# Designing a nanobody against a DUF861 domain protein

The target, a DUF861 domain-containing protein from Actinomycetota: MPLTVAGITVTDPLGISLEVIGPKPNTLAGAPVESAHEIYAEGRLAIGVWEVTPGSFTTVKNGVSELMHFIAGSGTIVGNDGTTTLIAPGVVLITPDGWSGTWHVSETVRKVYAIVATG

The starting nanobody: QVQLVESGGGLVQAGGSLRLSCAASRRGFIINGMAWFRQAPGKEREFVAKINRFTDDTTYGDSVKGRFTISRDNAEYLVYLQMDSLKPEDTAVYYCAALPYGYNSTDEEDFAYWGQGTQVTVSS

This is the structural model for those sequences.
């Protein structure tokens, strides 16, 4: 009987096909559309790839925390705490439960994400 | 885009049971929770039950506690509403709804995805 489980390797997260979810809720400007592909989900954890097209929208974290690793695109995220994150490949943003803010997407943003339920 | 499809509604005698089902029409749909709402004739839509995708924690409206059970099938993006001990006042159109990515709420306005509804009629 095996005493381990298989790891999951995604060698081309930029190239993964995503399924369209739809218009981003809480849009302020433009017509951003989100798409995603869930790679792994177990218990309180979900991991995947997500995209959003240009536009501006508000977001909240309520009952979840998220780690975001941006791999493509550009824009800014302005937290309601007053901080600004520049969206660029290589940037990591962690939004703890209770965070809220506004995204301004200039070029289609793609990220690898991990969501943990906290509420 | 993403659509929710309810099934299992119908006519049932008071004291009877029904099970409603809700399925997403497309794979890759990401949600933080799914819920049932209902609207009786001449009334505002009211919250019935919600299940958290991650924790399986459930929340119930006061009028259905102890009689209704919400559950989900992990593999298929399916949510069920088991309705027992049905009363004529449970007669309504029942709607499945889903919270968008990053939300965890019972407030109707935070649910971005809605089904068409399924009629439940409880007769005496």
């Amino acid at each position: 009987m095996p005493l381990t489980v298989a790891g999951i390797t995604v060698t081309d997260p930029l190239g993964i096909s995503l399924e369209v979810i739809g218009p981003k809720p809480n849009t302020l400007a433009g017509a951003p559309v989100e798409s995603a592909h869930e790679i792994y989900a177990e218990g309180r954890l979900a991991i995947g790839v997500w995209e959003v097209t240009p536009g501006s929208f508000t977001t909240v974290k309520n009952g979840v925390s998220e780690l975001m690793h941006f791999i493509a695109g550009s824009g800014t995220i302005v937290g309601n705490d007053g901080t600004t994150t520049l969206i660029a490949p290589g940037v990591v943003l962690i939004t703890p439960d209770g965070w809220s803010g506004t995204w301004h997407v200039s070029e289609t943003v793609r990220k690898v994400y991990a969501i943990v339920a906290t509420g | 885009q993403v659509q929710l499809v309810e099934s299992g509604g119908g006519l049932v005698q008071a004291g009877g049971s029904l099970r409603l089902s809700c399925a997403a029409s497309r794979r890759g749909f990401i949600i933080n929770g799914m819920a049932w709402f209902r609207q009786a004739p001449g009334k505002e839509r009211e919250f019935v039950a919600k299940i958290n995708r991650f924790t399986d924690d459930t929340t119930y409206g006061d009028s259905v506690k102890g009689r209704f059970t919400i559950s989900r099938d992990n593999a298929e993006y399916l949510v069920y509403l088991q309705m027992d001990s049905l009363k004529p006042e449970d007669t309504a159109v029942y709607y499945c709804a889903a919270l968008p990515y990053g939300y965890n709420s019972t407030d109707e306005e935070d649910f971005a995805y809605w089904g068409q509804g399924t009629q439940v009629t409880v007769s005496s």

The site spans several target strands, including I21, A36, E38, W50, Y113 and I115, and loops carrying P25, N26, R44 and N62. All three of the nanobody's binding loops (CDRs) reach it. Numbering is sequential along each chain, not an antibody scheme.

Every structure and binding effect here is computed, not measured. Each candidate makes one binder mutation in the parent, the best design so far, and is compared with that parent.

## CDR1 and CDR3 against the sheet and its edge

Candidate 1. Binder I30, in CDR1, rests against target A36. What does I30L do?

Result: The mutation is predicted to strengthen binding greatly, and this becomes the parent. L30 reaches target Y113. Elsewhere, binder Y101 gains contact with target V64, while binder Y113 loses target I21. Leucine branches farther from the backbone than isoleucine, which may fit it better against the aromatic ring.

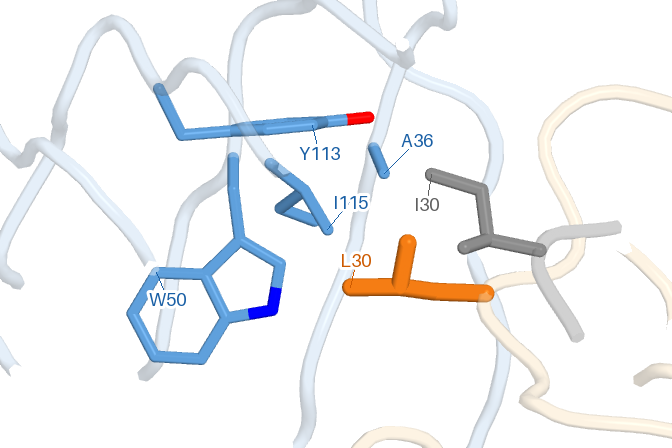
I30L near target A36, W50, Y113 and I115, with the old side chain gray, the new one orange and target residues blue. Only one of the repeated predictions is pictured each time, with dashes for its possible hydrogen bonds; the text follows the consensus of the predictions, so the two can differ.

Candidate 2. In CDR3, Y101 touches target K61, V64, E66 and I115 and hydrogen-bonds to E66. How does Y101I fare?

Result: It comes out ahead in the prediction and is carried forward. I101 keeps only the I115 contact, and binder F54 picks up target A46. A slimmer nonpolar side chain apparently suits this spot well enough to outweigh the lost hydrogen bond.

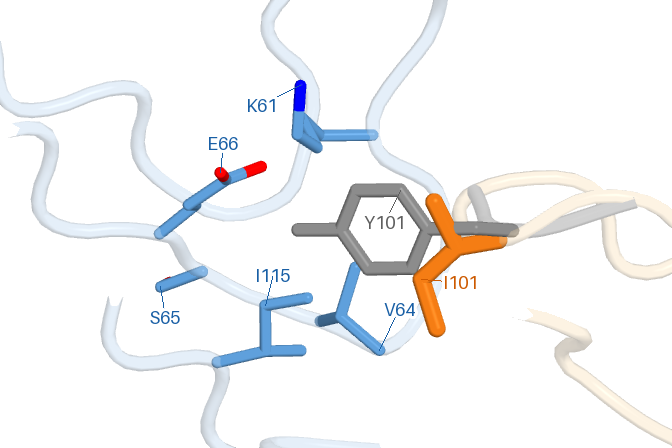
Y101I with target K61, V64, E66 and I115.

Candidate 3. G28, in CDR1, only grazes target A36 and E38. What follows from adding a methyl group with G28A?

Result: Predicted binding is about the same, so the parent stays. A28 meets target E19, but a methyl probably offers little to a charged side chain.

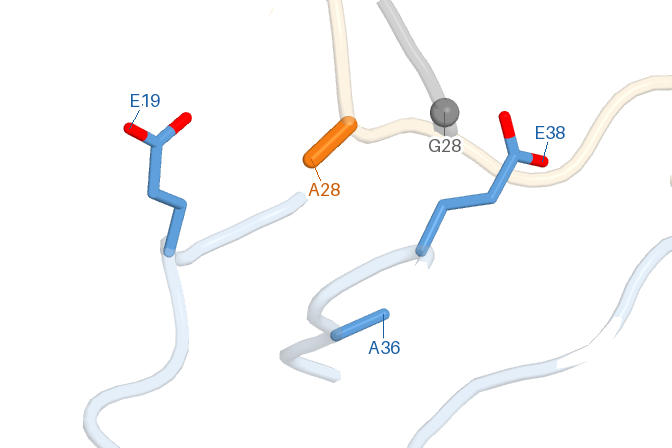
G28A beside target E19, A36 and E38.

Candidate 4. CDR3's N104 makes faint contact with target N62. What happens when N104Q lengthens it?

Result: The change is computed to be neutral and is not kept. Q104 lies against N62 and hydrogen-bonds to its backbone, perhaps merely replacing a bond to water.

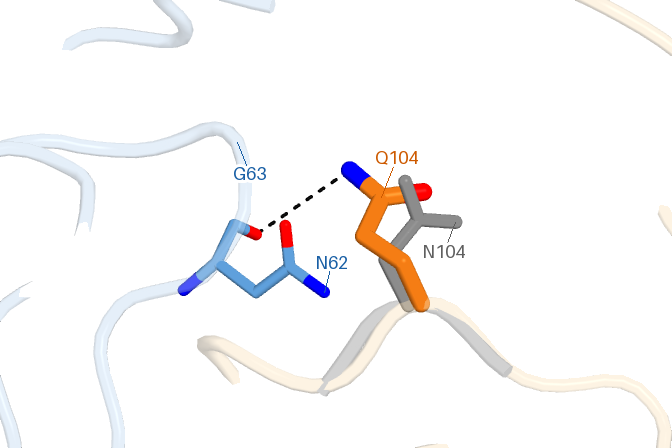
N104Q next to target N62 and G63.

Candidate 5. In the parent, L30 of CDR1 sits against target A36, W50 and Y113. What is the effect of L30G?

Result: L30G is computed to be strongly unfavorable and is dropped. The model cannot place this binder reliably, so no new contacts can be read. Removing the side chain likely leaves a hydrophobic patch uncovered, and glycine may also loosen the loop.

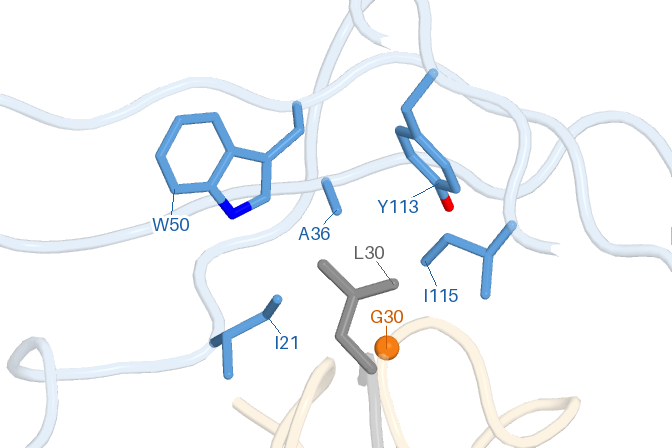
L30G with target I21, A36, W50 and Y113.

Candidate 6. How does G28H compare, putting a ring where CDR1's glycine brushes target A36 and E38?

Result: The prediction puts it level with the parent, which stands. H28 touches target E19, H37 and E38 and hydrogen-bonds to the E38 backbone. Position 28 seems to have room to spare, with little to earn by filling it.

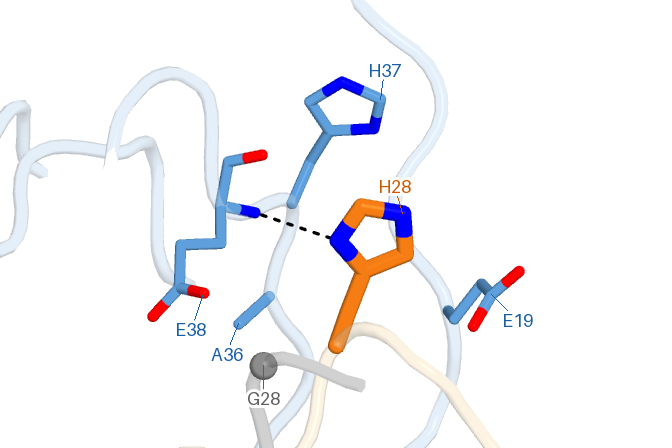
G28H among target E19, A36, H37 and E38.

## CDR2 and CDR1 around target R44 and E19

Candidate 7. T55, in CDR2, lightly touches target R44 and A117. What does the polar swap T55N do?

Result: It is predicted to weaken binding sharply and is set aside. N55 makes similarly faint contact, with target R44 and G119, so the contacts do not explain the loss.

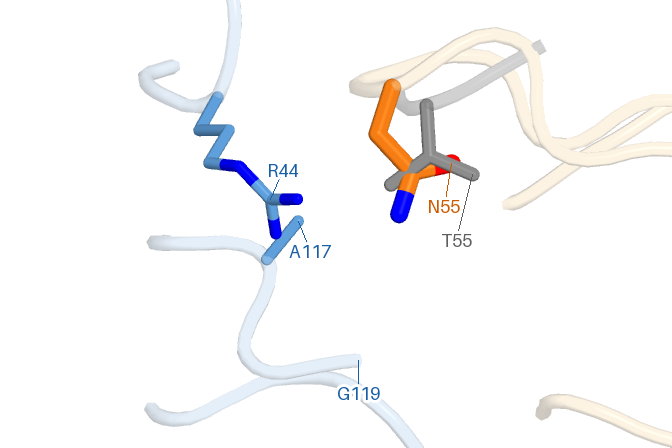
T55N near target R44, A117 and G119.

Candidate 8. CDR1's R27 just reaches target E19. How does R27H fare?

Result: There is no clear change in predicted binding, and the parent remains. H27 skims target E19 and H37, while binder F29 loses target I21. The arginine's charge appears to contribute little here.

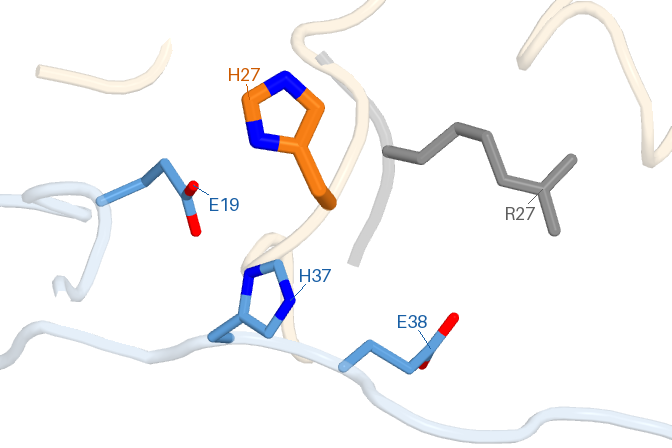
R27H with target E19, H37 and E38.

Candidate 9. F29, also in CDR1, leans on target I21. What happens with F29I?

Result: The candidate comes out about even in the prediction and is not adopted. I29 has no consistent target contact, which suggests that the ring's contact with I21 is dispensable.

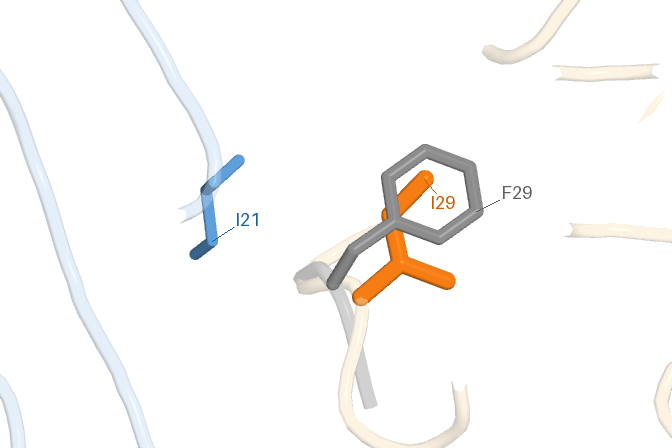
F29I beside target I21.

Candidate 10. R26, in CDR1, lies along target E19 and forms a salt bridge with it. What is the effect of R26N?

Result: Computed binding holds steady, so R26 stays. The asparagine still touches E19 and hydrogen-bonds to the backbone of target V20. Either that bond compensates for the salt bridge, or the bridge is worth little.

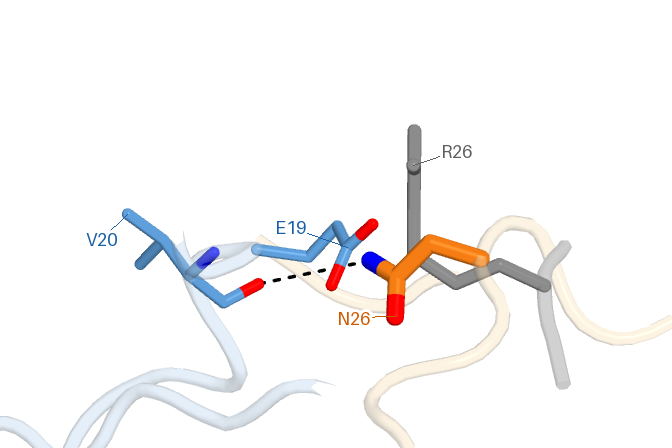
R26N with target E19 and V20.

## Around target I115, A117 and E19

Candidate 11. CDR3's I101 contacts target I115. What does the larger ring system of I101W do?

Result: It falls far behind in the prediction and is discarded. W101 touches target E66, Y113 and I115, but binder L30 loses target Y113. The indole may crowd the leucine away from its partner.

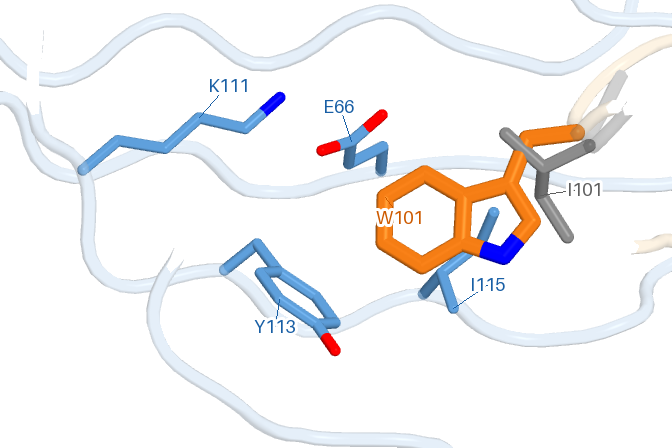
I101W among target E66, K111, Y113 and I115.

Candidate 12. How does T55A fare, trimming the CDR2 threonine that grazes target R44 and A117?

Result: A large weakening of binding is predicted, and T55 stays. No dependable bound arrangement emerges. Since both asparagine and alanine do poorly, threonine's branched, hydroxyl-bearing side chain may help shape CDR2, though the contacts cannot confirm this.

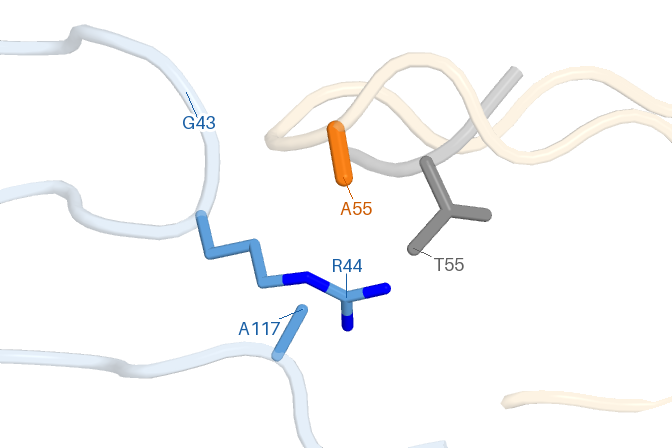
T55A near target G43, R44 and A117.

Candidate 13. What follows from R26M, which replaces the CDR1 arginine that touches and salt-bridges target E19?

Result: R26M is computed to be favorable and becomes the parent. M26 keeps contact with E19 and extends to target I21. Nonpolar contact with I21, which neither arginine nor asparagine makes, is the likely advantage.

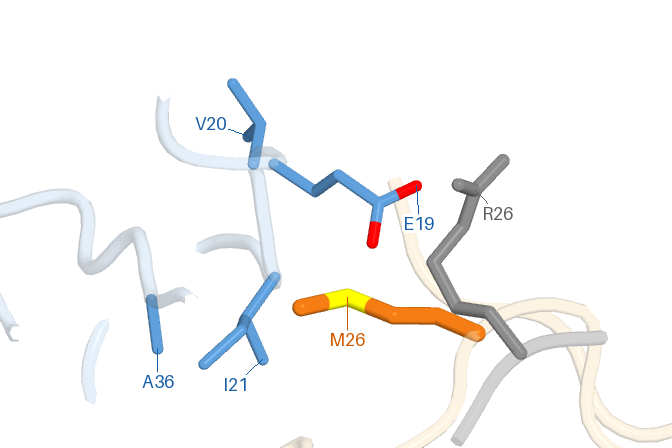
R26M with target E19, V20, I21 and A36.

## CDR3 and CDR2 at the target's loops

Candidate 14. G102, in CDR3, makes a backbone-to-backbone hydrogen bond with target N62. What does G102R do?

Result: The mutation is predicted to weaken binding substantially and is not kept. The backbone bond survives, but R102 presses against target K61, with its positive charge near both K24 and K61. Binder P100 also loses target P25. Repulsion and added bulk probably both contribute.

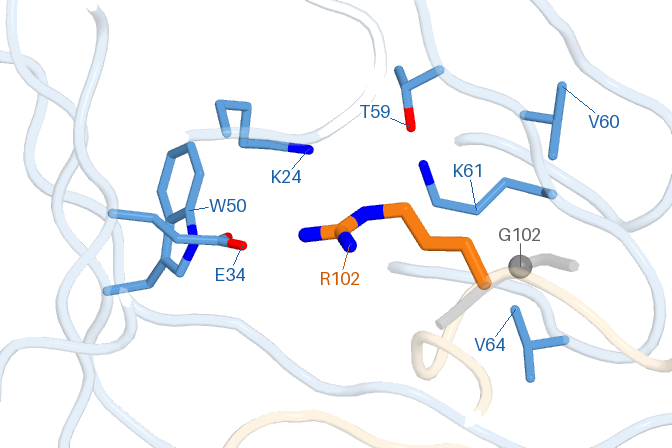
G102R near target K24, E34, W50 and K61.

Candidate 15. I101 in CDR3 rests on target I115. How does the unbranched side chain of I101M compare?

Result: The two are computed to be about equal, and isoleucine stays. M101 also contacts I115, consistent with a preference for a medium nonpolar side chain over a large aromatic one.

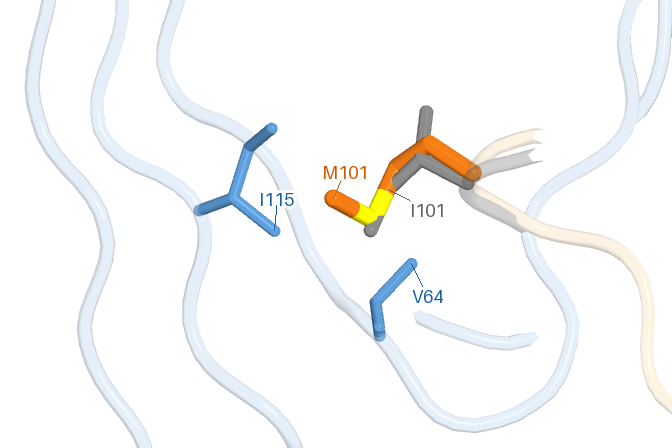
I101M beside target V64 and I115.

Candidate 16. CDR3's Y103 hydrogen-bonds to target N26 and touches target V60. What happens with Y103Q?

Result: Predicted binding hardly moves, leaving the parent in place. Q103 retains V60 without the hydrogen bond, so that bond and the ring both seem optional.

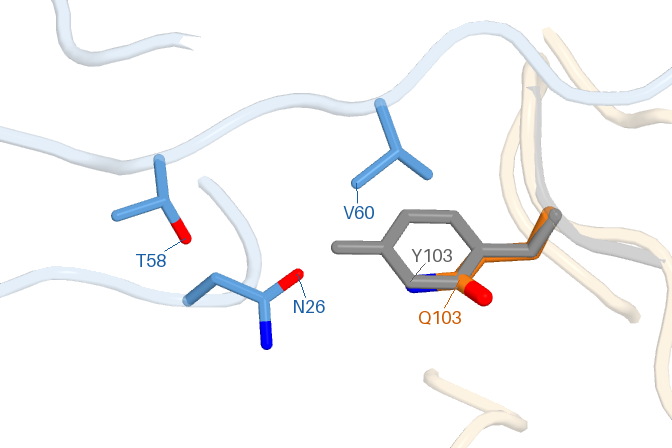
Y103Q with target N26, T58 and V60.

Candidate 17. F54, in CDR2, covers target R44, A46 and A117. What is the effect of F54W?

Result: It comes out neither ahead nor behind in the prediction, so F54 is retained. W54 keeps those contacts and adds target L45 and I115. Phenylalanine may already cover the useful part of this patch.

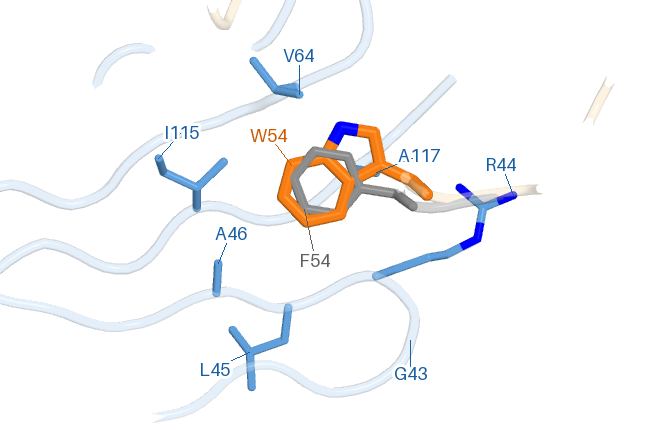
F54W among target R44, L45, A46, I115 and A117.

## The whole interface

The best design is candidate 13, carrying R26M, I30L and Y101I. It is predicted to bind much more strongly than the starting nanobody, and its interface is modelled with confidence.

Its sequence: QVQLVESGGGLVQAGGSLRLSCAASMRGFLINGMAWFRQAPGKEREFVAKINRFTDDTTYGDSVKGRFTISRDNAEYLVYLQMDSLKPEDTAVYYCAALPIGYNSTDEEDFAYWGQGTQVTVSS

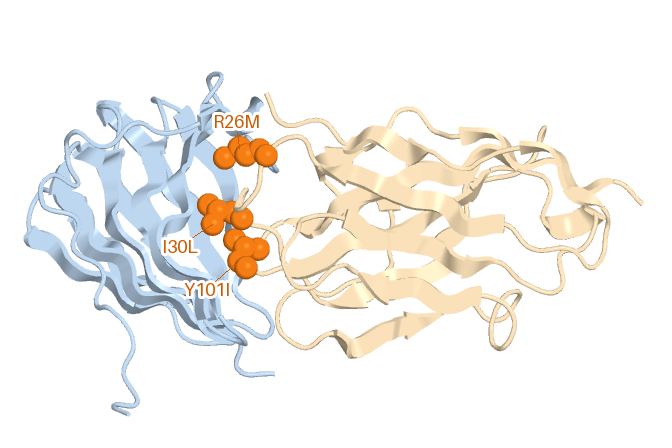
The final complex, with the target pale blue, the binder pale orange and side chains that differ from the start shown as orange spheres.

## What the target wants from a binder

The predictions favor medium nonpolar side chains against the target's strands. Binder position 30 does best with leucine, which in the final model meets target I21, W50 and Y113. Position 101 favors isoleucine or methionine against target I115, and position 26 favors methionine reaching target I21.

In CDR2, position 54 accepts either phenylalanine or tryptophan over target R44, A46 and A117, and the predictions favor keeping T55 despite its sparse contacts. In CDR3, glycine at 102 is preferred to arginine beside the target's lysines.

The final model also pairs binder R53 with target E38 in a salt bridge, joins the backbones of binder V2 and target I21, sets binder P100 and A112 against target P25, and hydrogen-bonds binder Y113 to target E34. No candidate mutates these binder residues, so their importance is untested.

The predictions disfavor stripping the side chain from 30, large aromatics at 101, a bulky positive residue at 102, and asparagine or alanine at 55. Positions 27, 28, 29, 103 and 104 tolerate the mutations tried. Extra contacts or hydrogen bonds alone are a poor guide to predicted binding on this target.